# A nanobody against an archaeal winged helix domain

The target, an archaeal ArnR1-like winged helix-turn-helix domain-containing protein: MSEFTDEEIMARLVYKLYRRGNWGESHTSFENLKKGFNQRNLGKKGFKRVDKIGEKMIKDGLLHPKSTKYGLEISLEYTRKNELIALIKKIFPDEYHDDI

The starting binder, a 124-residue nanobody: QWQLVESGGGLVQAGGSLRLSCTASGRTLSNLLTGWYRQTAGNEREWVAYITRNGFTLYADSVKGRFTISRDNAKNTVYLQMNSLKPEDTAVYYCAASEKDSIFSVHPDRWDSWGQGTPVTVSS

Computed backbone of the complex, before any changes:
């Protein structure tokens, strides 16, 4: 099985947040999202690569961060909903599109 | 041994500005995750801002658009520029640093080093 592209990792992060309903004030820990990745799909940098992609998504305004007593949590930025849904549809097979 | 030293705190009128500094000795801040926290009496420290090793910045919602974190690698110093100050910004401000290379891995109470704090008072 081949290594994921950065865009595939982004789409998987977005899809997990979407399925959980994490928009705006509905946050979850980034660790909950990382646990779903297999190391072989992440290349040499492993989970650090996922962290850097998450940081970039926050910088780009796709994810909204909130600091809690237990660490940084994140949610999807609702004003970017169409862009986020388009990313999911681009990367995932059509059978996943029924709920979008 | 290495230390973080804050400076720049003081008394300021609401609507005013202050710049806090956090200078490190014994370690290079560009290799560390650095953050600012603030604390009022009887409360837990509240996160204000992070700056990552590669220079990405993040802010608490309560300060976003008013505060700016930055780093001057030549001076081994991290700054917090605080504009449009409000009475609710009154607190002791602490800088903190961590060898963690991810903003997602740092617990608020498990930073590797903290400064001694610099008090900020915003009068109405």
């Amino acid at each position: 099985m081949s290594e994921f592209t950065d865009e595939e990792i982004m789409a998987r992060l977005v899809y997990k947040l979407y399925r959980r309903g994490n928009w705006g004030e509905s946050h979850t820990s980034f660790e909950n999202l990382k646990k779903g990745f297999n190391q072989r799909n992440l290349g040499k940098k492993g989970f650090k690569r996922v962290d850097k992609i998450g940081e970039k998504m926050i910088k780009d305004g796709l994810l909204h961060p909130k600091s809690t007593k237990y660490g940084l949590e994140i949610s999807l930025e609702y004003t970017r909903k169409n862009e986020l849904i388009a990313l999911i549809k681009k990367i995932f097979p059509d059978e996943y599109h029924d709920d979008i | 041994q290495w230390q973080l030293v804050e400076s720049g705190g003081g008394l300021v009128q609401a609507g005013g500005s202050l710049r806090l500094s956090c200078t490190a000795s014994g370690r290079t801040l560009s290799n560390l995750l650095t953050g600012w926290y603030r604390q009022t009496a009887g409360n837990e420290r509240e996160w204000v801002a992070y700056i990552t090793r590669n220079g990405f910045t993040l802010y608490a919602d309560s300060v976003k658009g008013r505060f700016t974190i930055s780093r001057d690698n030549a001076k081994n110093t991290v700054y917090l520029q605080m504009n449009s100050l409000k009475p609710e910004d009154t607190a002791v401000y602490y800088c903190a640093a961590s060898e963690k290379d991810s903003i997602f891995s740092v617990h608020p109470d498990r930073w590797d080093s903290w400064g001694q704090g610099t008090p900020v008072t915003v009068s109405s």

The site comprised a helical face of the target, including Phe30, Glu31, Asp51, Gly54, Glu55 and Ile58, and neighbouring strands bearing Pro65, Ser67 and Leu72, with a loop from Thr68 to Gly71. From the binder's third hypervariable loop, CDR3, Phe104 lay against the helices, while His107 and Pro108 met the target loop. CDR2 contributed Phe56 and Leu58, and the framework Trp47 and Asp61.

Residues are numbered sequentially along each chain, without an antibody scheme. All structures and binding outcomes described here were computed, and none was measured. Each mutant was built on, and compared with, the best design so far, called the incumbent.

## CDR3 between the helices and the loop

When F104D was introduced into the starting design, predicted binding was greatly weakened. The phenyl ring had rested against target Phe30, Asp51, Gly54, Ile58 and Leu72, and the mutant could not be placed reliably. Aspartate probably failed because it offered a small, charged group to a largely nonpolar patch with an acidic rim.

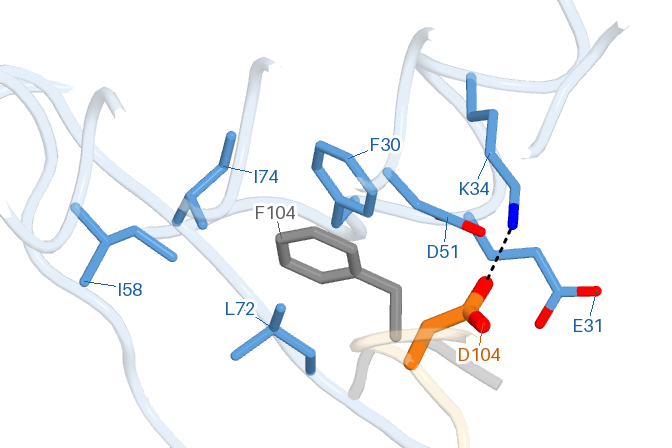
F104D with target Phe30, Asp51, Ile58 and Leu72, showing the old side chain in gray, the new in orange and target residues in blue. Throughout, dashed lines are the polar contacts of just the one model drawn; the text goes by what most predictions agree on, which may be fewer bonds.

The S105K+P108Q mutant was predicted to bind much as the incumbent did. Lys105 formed a salt bridge with target Asp51, where serine had lacked a steady partner, and Gln108 preserved proline's contact with target Lys69. Binder Tyr50 gained a hydrogen bond to target Ser67, but binder Asp61 approached the like-charged target Glu25, perhaps offsetting the gains. Neither mutation was kept.

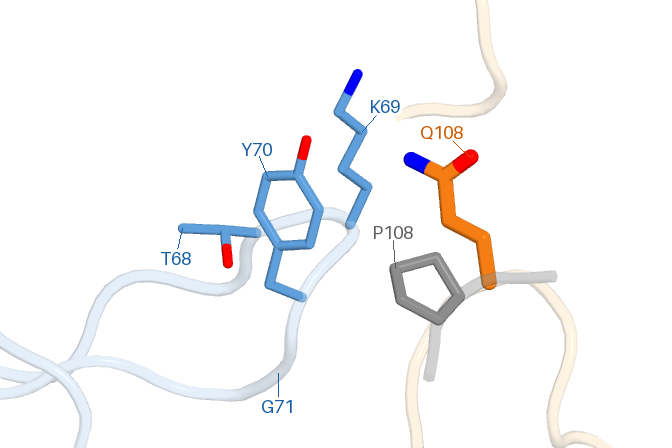
P108Q beside the target loop from Thr68 to Gly71.

The computed outcome for F104K+H107L, relative to the incumbent, was a large loss. The pair removed both the ring on the helical face and the histidine that lay against target Tyr70, and no dependable binding mode emerged. A charge at position 104 was again a likely cause, although the two mutations were not separated.

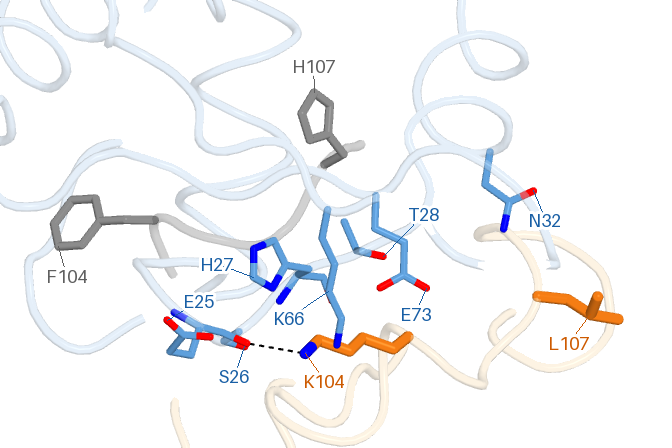
F104K+H107L, with the old binder overlaid on the new pose, near target Glu25, His27, Lys66 and Glu73.

The H107G mutant's affinity was estimated to be higher than the incumbent's. Glycine gave up the contact with target Tyr70 and only grazed target Gly71, while binder Asp101 gained a salt bridge with target Lys52. Less bulk or greater backbone freedom may have let CDR3 settle more comfortably. This mutant became the incumbent.

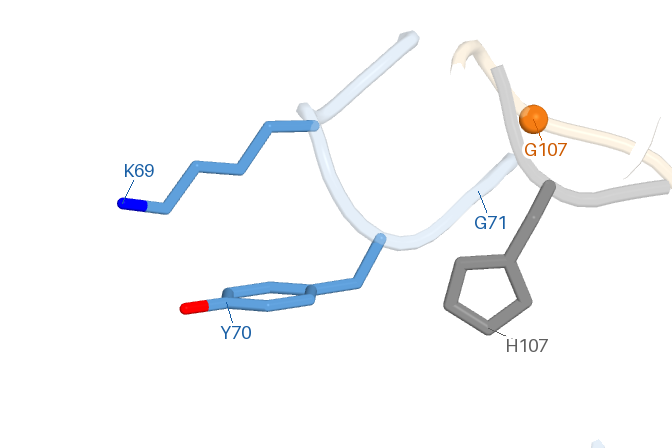
H107G beside target Lys69, Tyr70 and Gly71.

## CDR2 and the margins of the site

The predicted verdict on Y50F+L58K was sharply reduced binding. In the incumbent, Tyr50 had touched target Leu72, and Leu58 had covered target Ile58 and Pro65; the mutant's position on the target was uncertain. Lysine seemed ill suited to those nonpolar partners, but loss of the tyrosine hydroxyl may also have mattered.

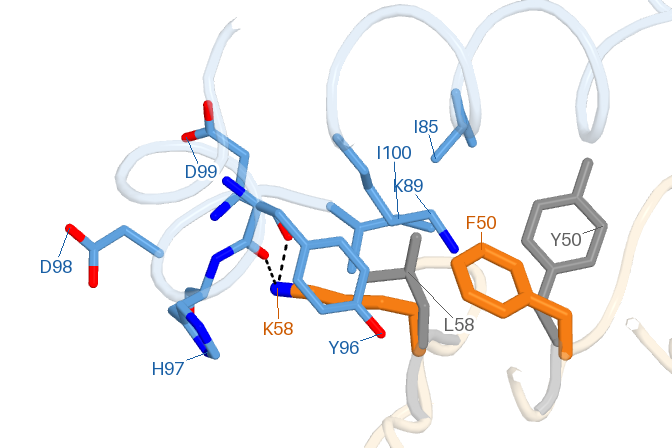
Y50F+L58K, with the old binder overlaid on the new pose, near target Ile85, Lys89 and Tyr96 to Ile100.

T34M+L58V+P108E was expected to improve binding, and all three mutations were carried forward. Position 34, in CDR1, had no steady contact before or after, and the shorter Val58 kept target Pro65 while letting go of target Ile58. Where proline had simply leaned on target Lys69, Glu108 made backbone-to-backbone hydrogen bonds with target Thr68 and Lys69. Binder Trp47 also gained contact with target Pro65 and Lys66, and binder Tyr50 bonded to target Ser67. Replacing proline frees a backbone NH, which may have helped, but glutamine had not produced this pairing earlier, and no single mutation could be credited.

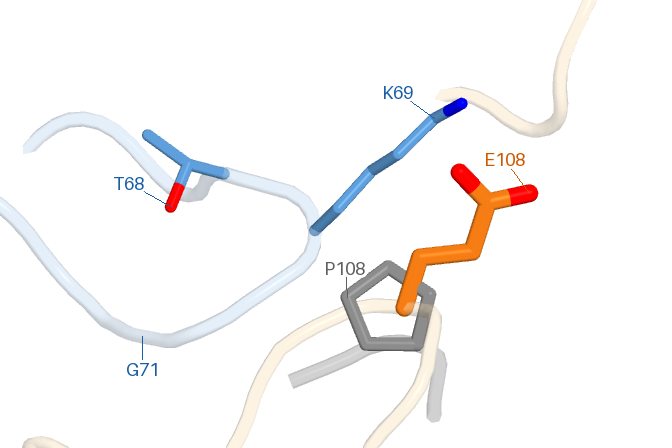
P108E beside target Thr68, Lys69 and Gly71.

When T52S was introduced, modelled binding improved, giving a new incumbent. This CDR2 threonine had only brushed target Glu55, and serine, one methyl group smaller, had no steady partner. Binder Ile103 also lost its packing against target Leu72, so the contacts did not explain the gain.

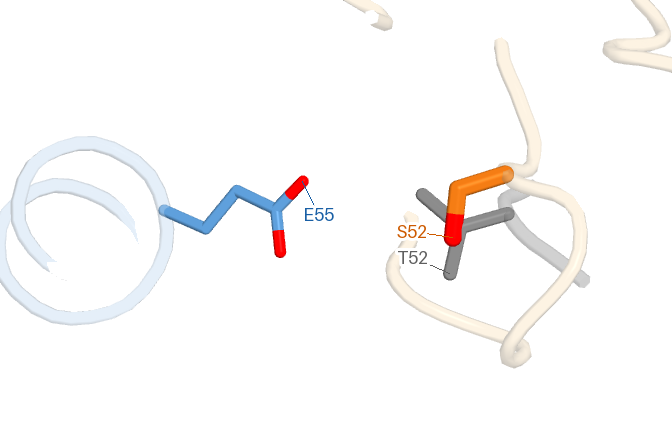
T52S with target Glu55.

The N54W+F56R+D109T mutant was predicted to bind far less avidly than the incumbent. Asn54 had scarcely reached target Lys52, but Phe56 had lain across target Glu55 and Ile58. Asp109 had paired with the backbone of target Lys69 and rested against that residue and target Tyr70. With two contact regions altered and no trustworthy complex, the loss could not be apportioned.

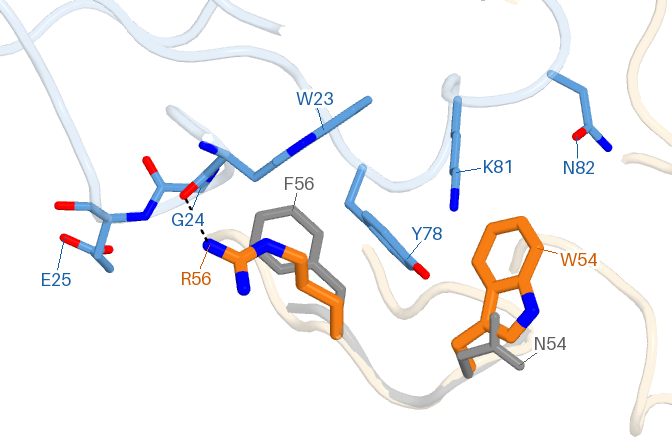
N54W and F56R, with the old binder overlaid on the new pose, near target Trp23, Glu25 and Tyr78.

For F56Q+I103L+R110M, the computed outcome was a heavy loss against the incumbent. Phe56 had covered target Glu55 and Ile58, Ile103 had lightly touched target Glu55 and Leu72, and Arg110 had lain against target Tyr70. The new residues could not be located with confidence. Removal of the Phe56 ring, shared with the preceding mutant, was one plausible cause.

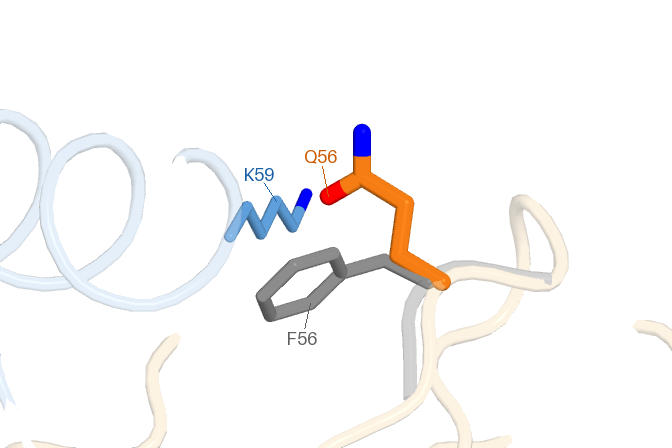
F56Q, with the old binder overlaid on the new pose, near target Lys59.

The affinity of Y50H+R110W was estimated to be far below the incumbent's. Tyr50 had both packed against and hydrogen-bonded to target Ser67, which the shorter histidine hardly reached. Trp110 exchanged arginine's contact with target Tyr70 for a glancing one with target Lys69. Binder Phe104 and Asp109 also lost contact with target Glu31 and Tyr70, respectively, suggesting that the interface had loosened more widely.

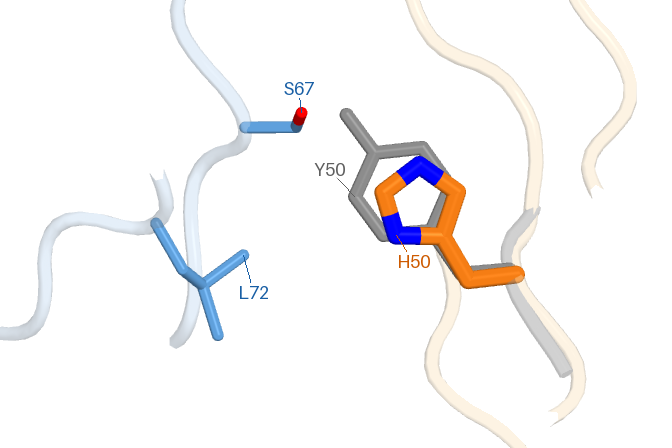
Y50H with target Ser67 and Leu72.

## CDR1 and the flanks of CDR3

The predicted verdict on N31T was essentially unchanged binding. Neither asparagine nor threonine at this CDR1 position engaged the target steadily, and the incumbent stood.

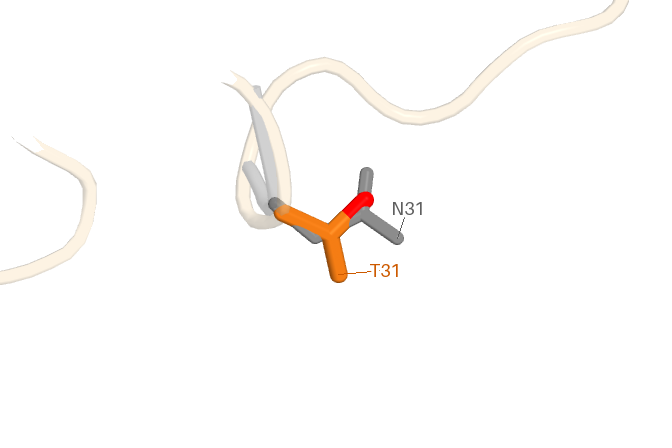
N31T, with no target residue close enough to be drawn.

K100R was expected to leave binding about where it was. The exchange preserved a positive charge at a CDR3 position with no steady target contact in either form. Binder Ser105 lost a hydrogen bond to target Glu31, at little apparent cost, and the mutation was not retained.

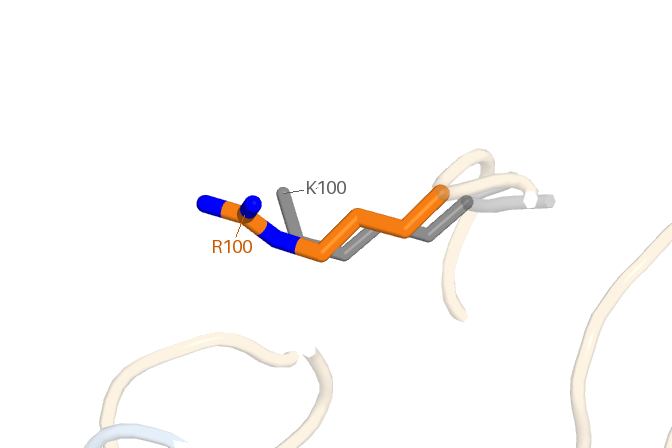
K100R, with no target residue within drawing range.

When L33I+R110T was introduced, predicted binding improved, and the pair joined the incumbent. Position 33, in CDR1, made no steady contact as either isomer. Thr110 lay against target Tyr70 as arginine had, so this contact evidently needed neither length nor charge. Binder Ile103 regained target Leu72, while binder Asp61 lost its hydrogen bond and packing with target His64. Which mutation brought the gain remained unresolved.

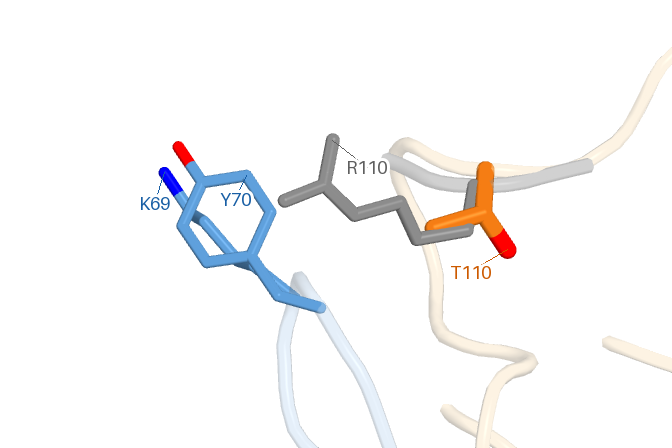
R110T beside target Lys69 and Tyr70.

## The aromatic contacts and the target loop

The Y50F+F104N+E108K mutant was predicted to bind far more weakly than the incumbent. It lacked the hydroxyl that had bonded to target Ser67, and the ring that by now touched target Phe30, Glu31, Asp51, Gly54, Glu55, Ile58 and Leu72. It also put a positive charge where Glu108 had paired with target Thr68 and Lys69. No reliable arrangement was found. The result fitted the earlier losses at position 104, though all three mutations could have contributed.

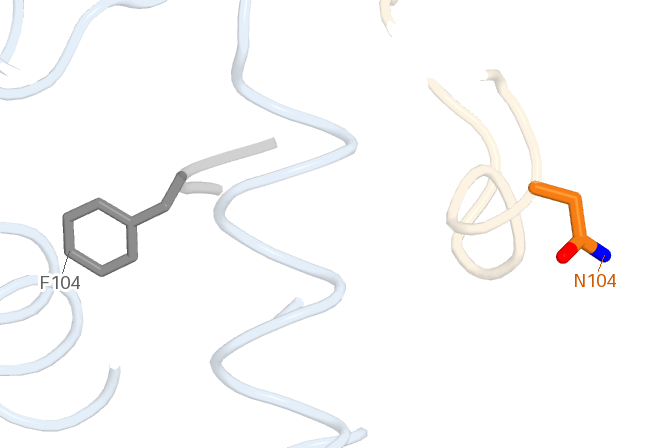
F104N, with the old binder overlaid on the new pose and no target residue close enough to be drawn.

The computed outcome for Y50N+T110W was a loss relative to the incumbent. Asn50 gave up tyrosine's contacts with target Ser67 and only skimmed target Leu72, probably for want of reach. Trp110 still met target Tyr70, but binder Asp109 no longer did, and binder Ser105 traded its hydrogen bond with target Glu31 for simple packing. Both mutants containing Trp110 had also shortened residue 50, so the two effects could not be disentangled.

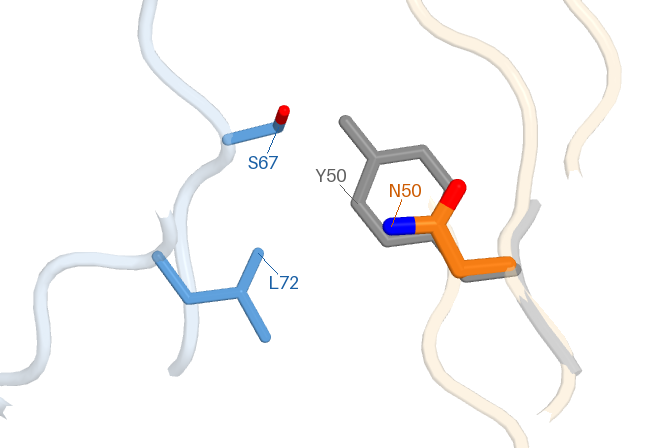
Y50N with target Ser67 and Leu72.

F56R+E108L was expected to weaken binding severely. It replaced the ring lying on target Glu55 and Ile58 and the glutamate whose backbone paired with target Thr68 and Lys69, leaving no convincing complex. Arginine might have seemed a natural partner for target Glu55, but a flat nonpolar surface may have suited that spot better. A contribution from Leu108 could not be excluded.

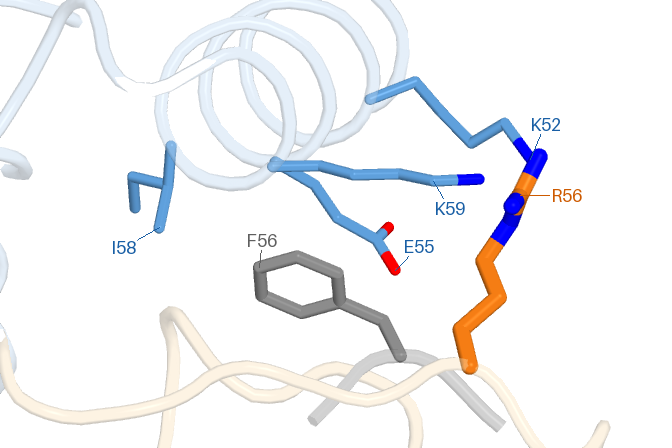
F56R with target Lys52, Glu55, Ile58 and Lys59.

## The interface as a whole

The best design carried L33I+T34M+T52S+L58V+H107G+P108E+R110T and was predicted to bind far better than the starting nanobody, through a confidently modelled interface.

Its sequence was: QWQLVESGGGLVQAGGSLRLSCTASGRTLSNLIMGWYRQTAGNEREWVAYISRNGFTVYADSVKGRFTISRDNAKNTVYLQMNSLKPEDTAVYYCAASEKDSIFSVGEDTWDSWGQGTPVTVSS

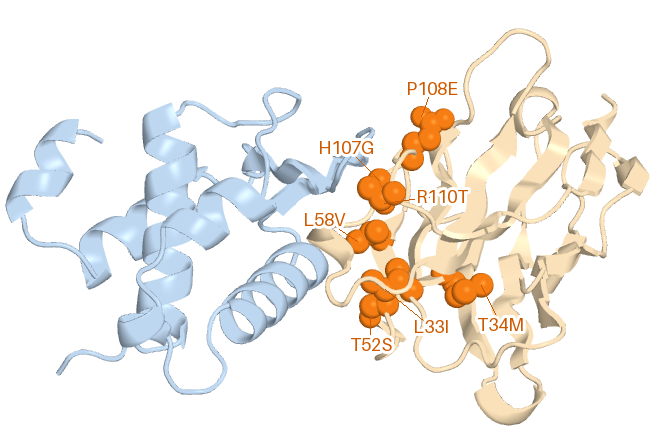
The final complex, with the target in pale blue, the binder in pale orange and side chains that differ from the start as orange spheres.

The predictions favored a binder built around three aromatic residues. Phe104 had the strongest support, covering the helical face and pairing its backbone with target Leu72. Tyr50 spanned target Ser67 and Leu72, and Phe56 covered target Glu55 and Ile58, although these two were only ever mutated alongside other positions. Around them, binder Trp47, Val58 and Ile103 supplied nonpolar contact with the strands, and binder Ser102 and Ser105 offered hydrogen bonds to target Asp51 and Glu31.

At the target loop, the predictions favored modest bulk and backbone pairing: glycine at binder position 107, Glu108 and Asp109 bonded through their main chains, and threonine at 110 against target Tyr70. Serine was also preferred to threonine at binder position 52. They argued against charged or smaller polar replacements for the three aromatics, above all at position 104, and gave no reason to expect a gain merely from adding a salt bridge.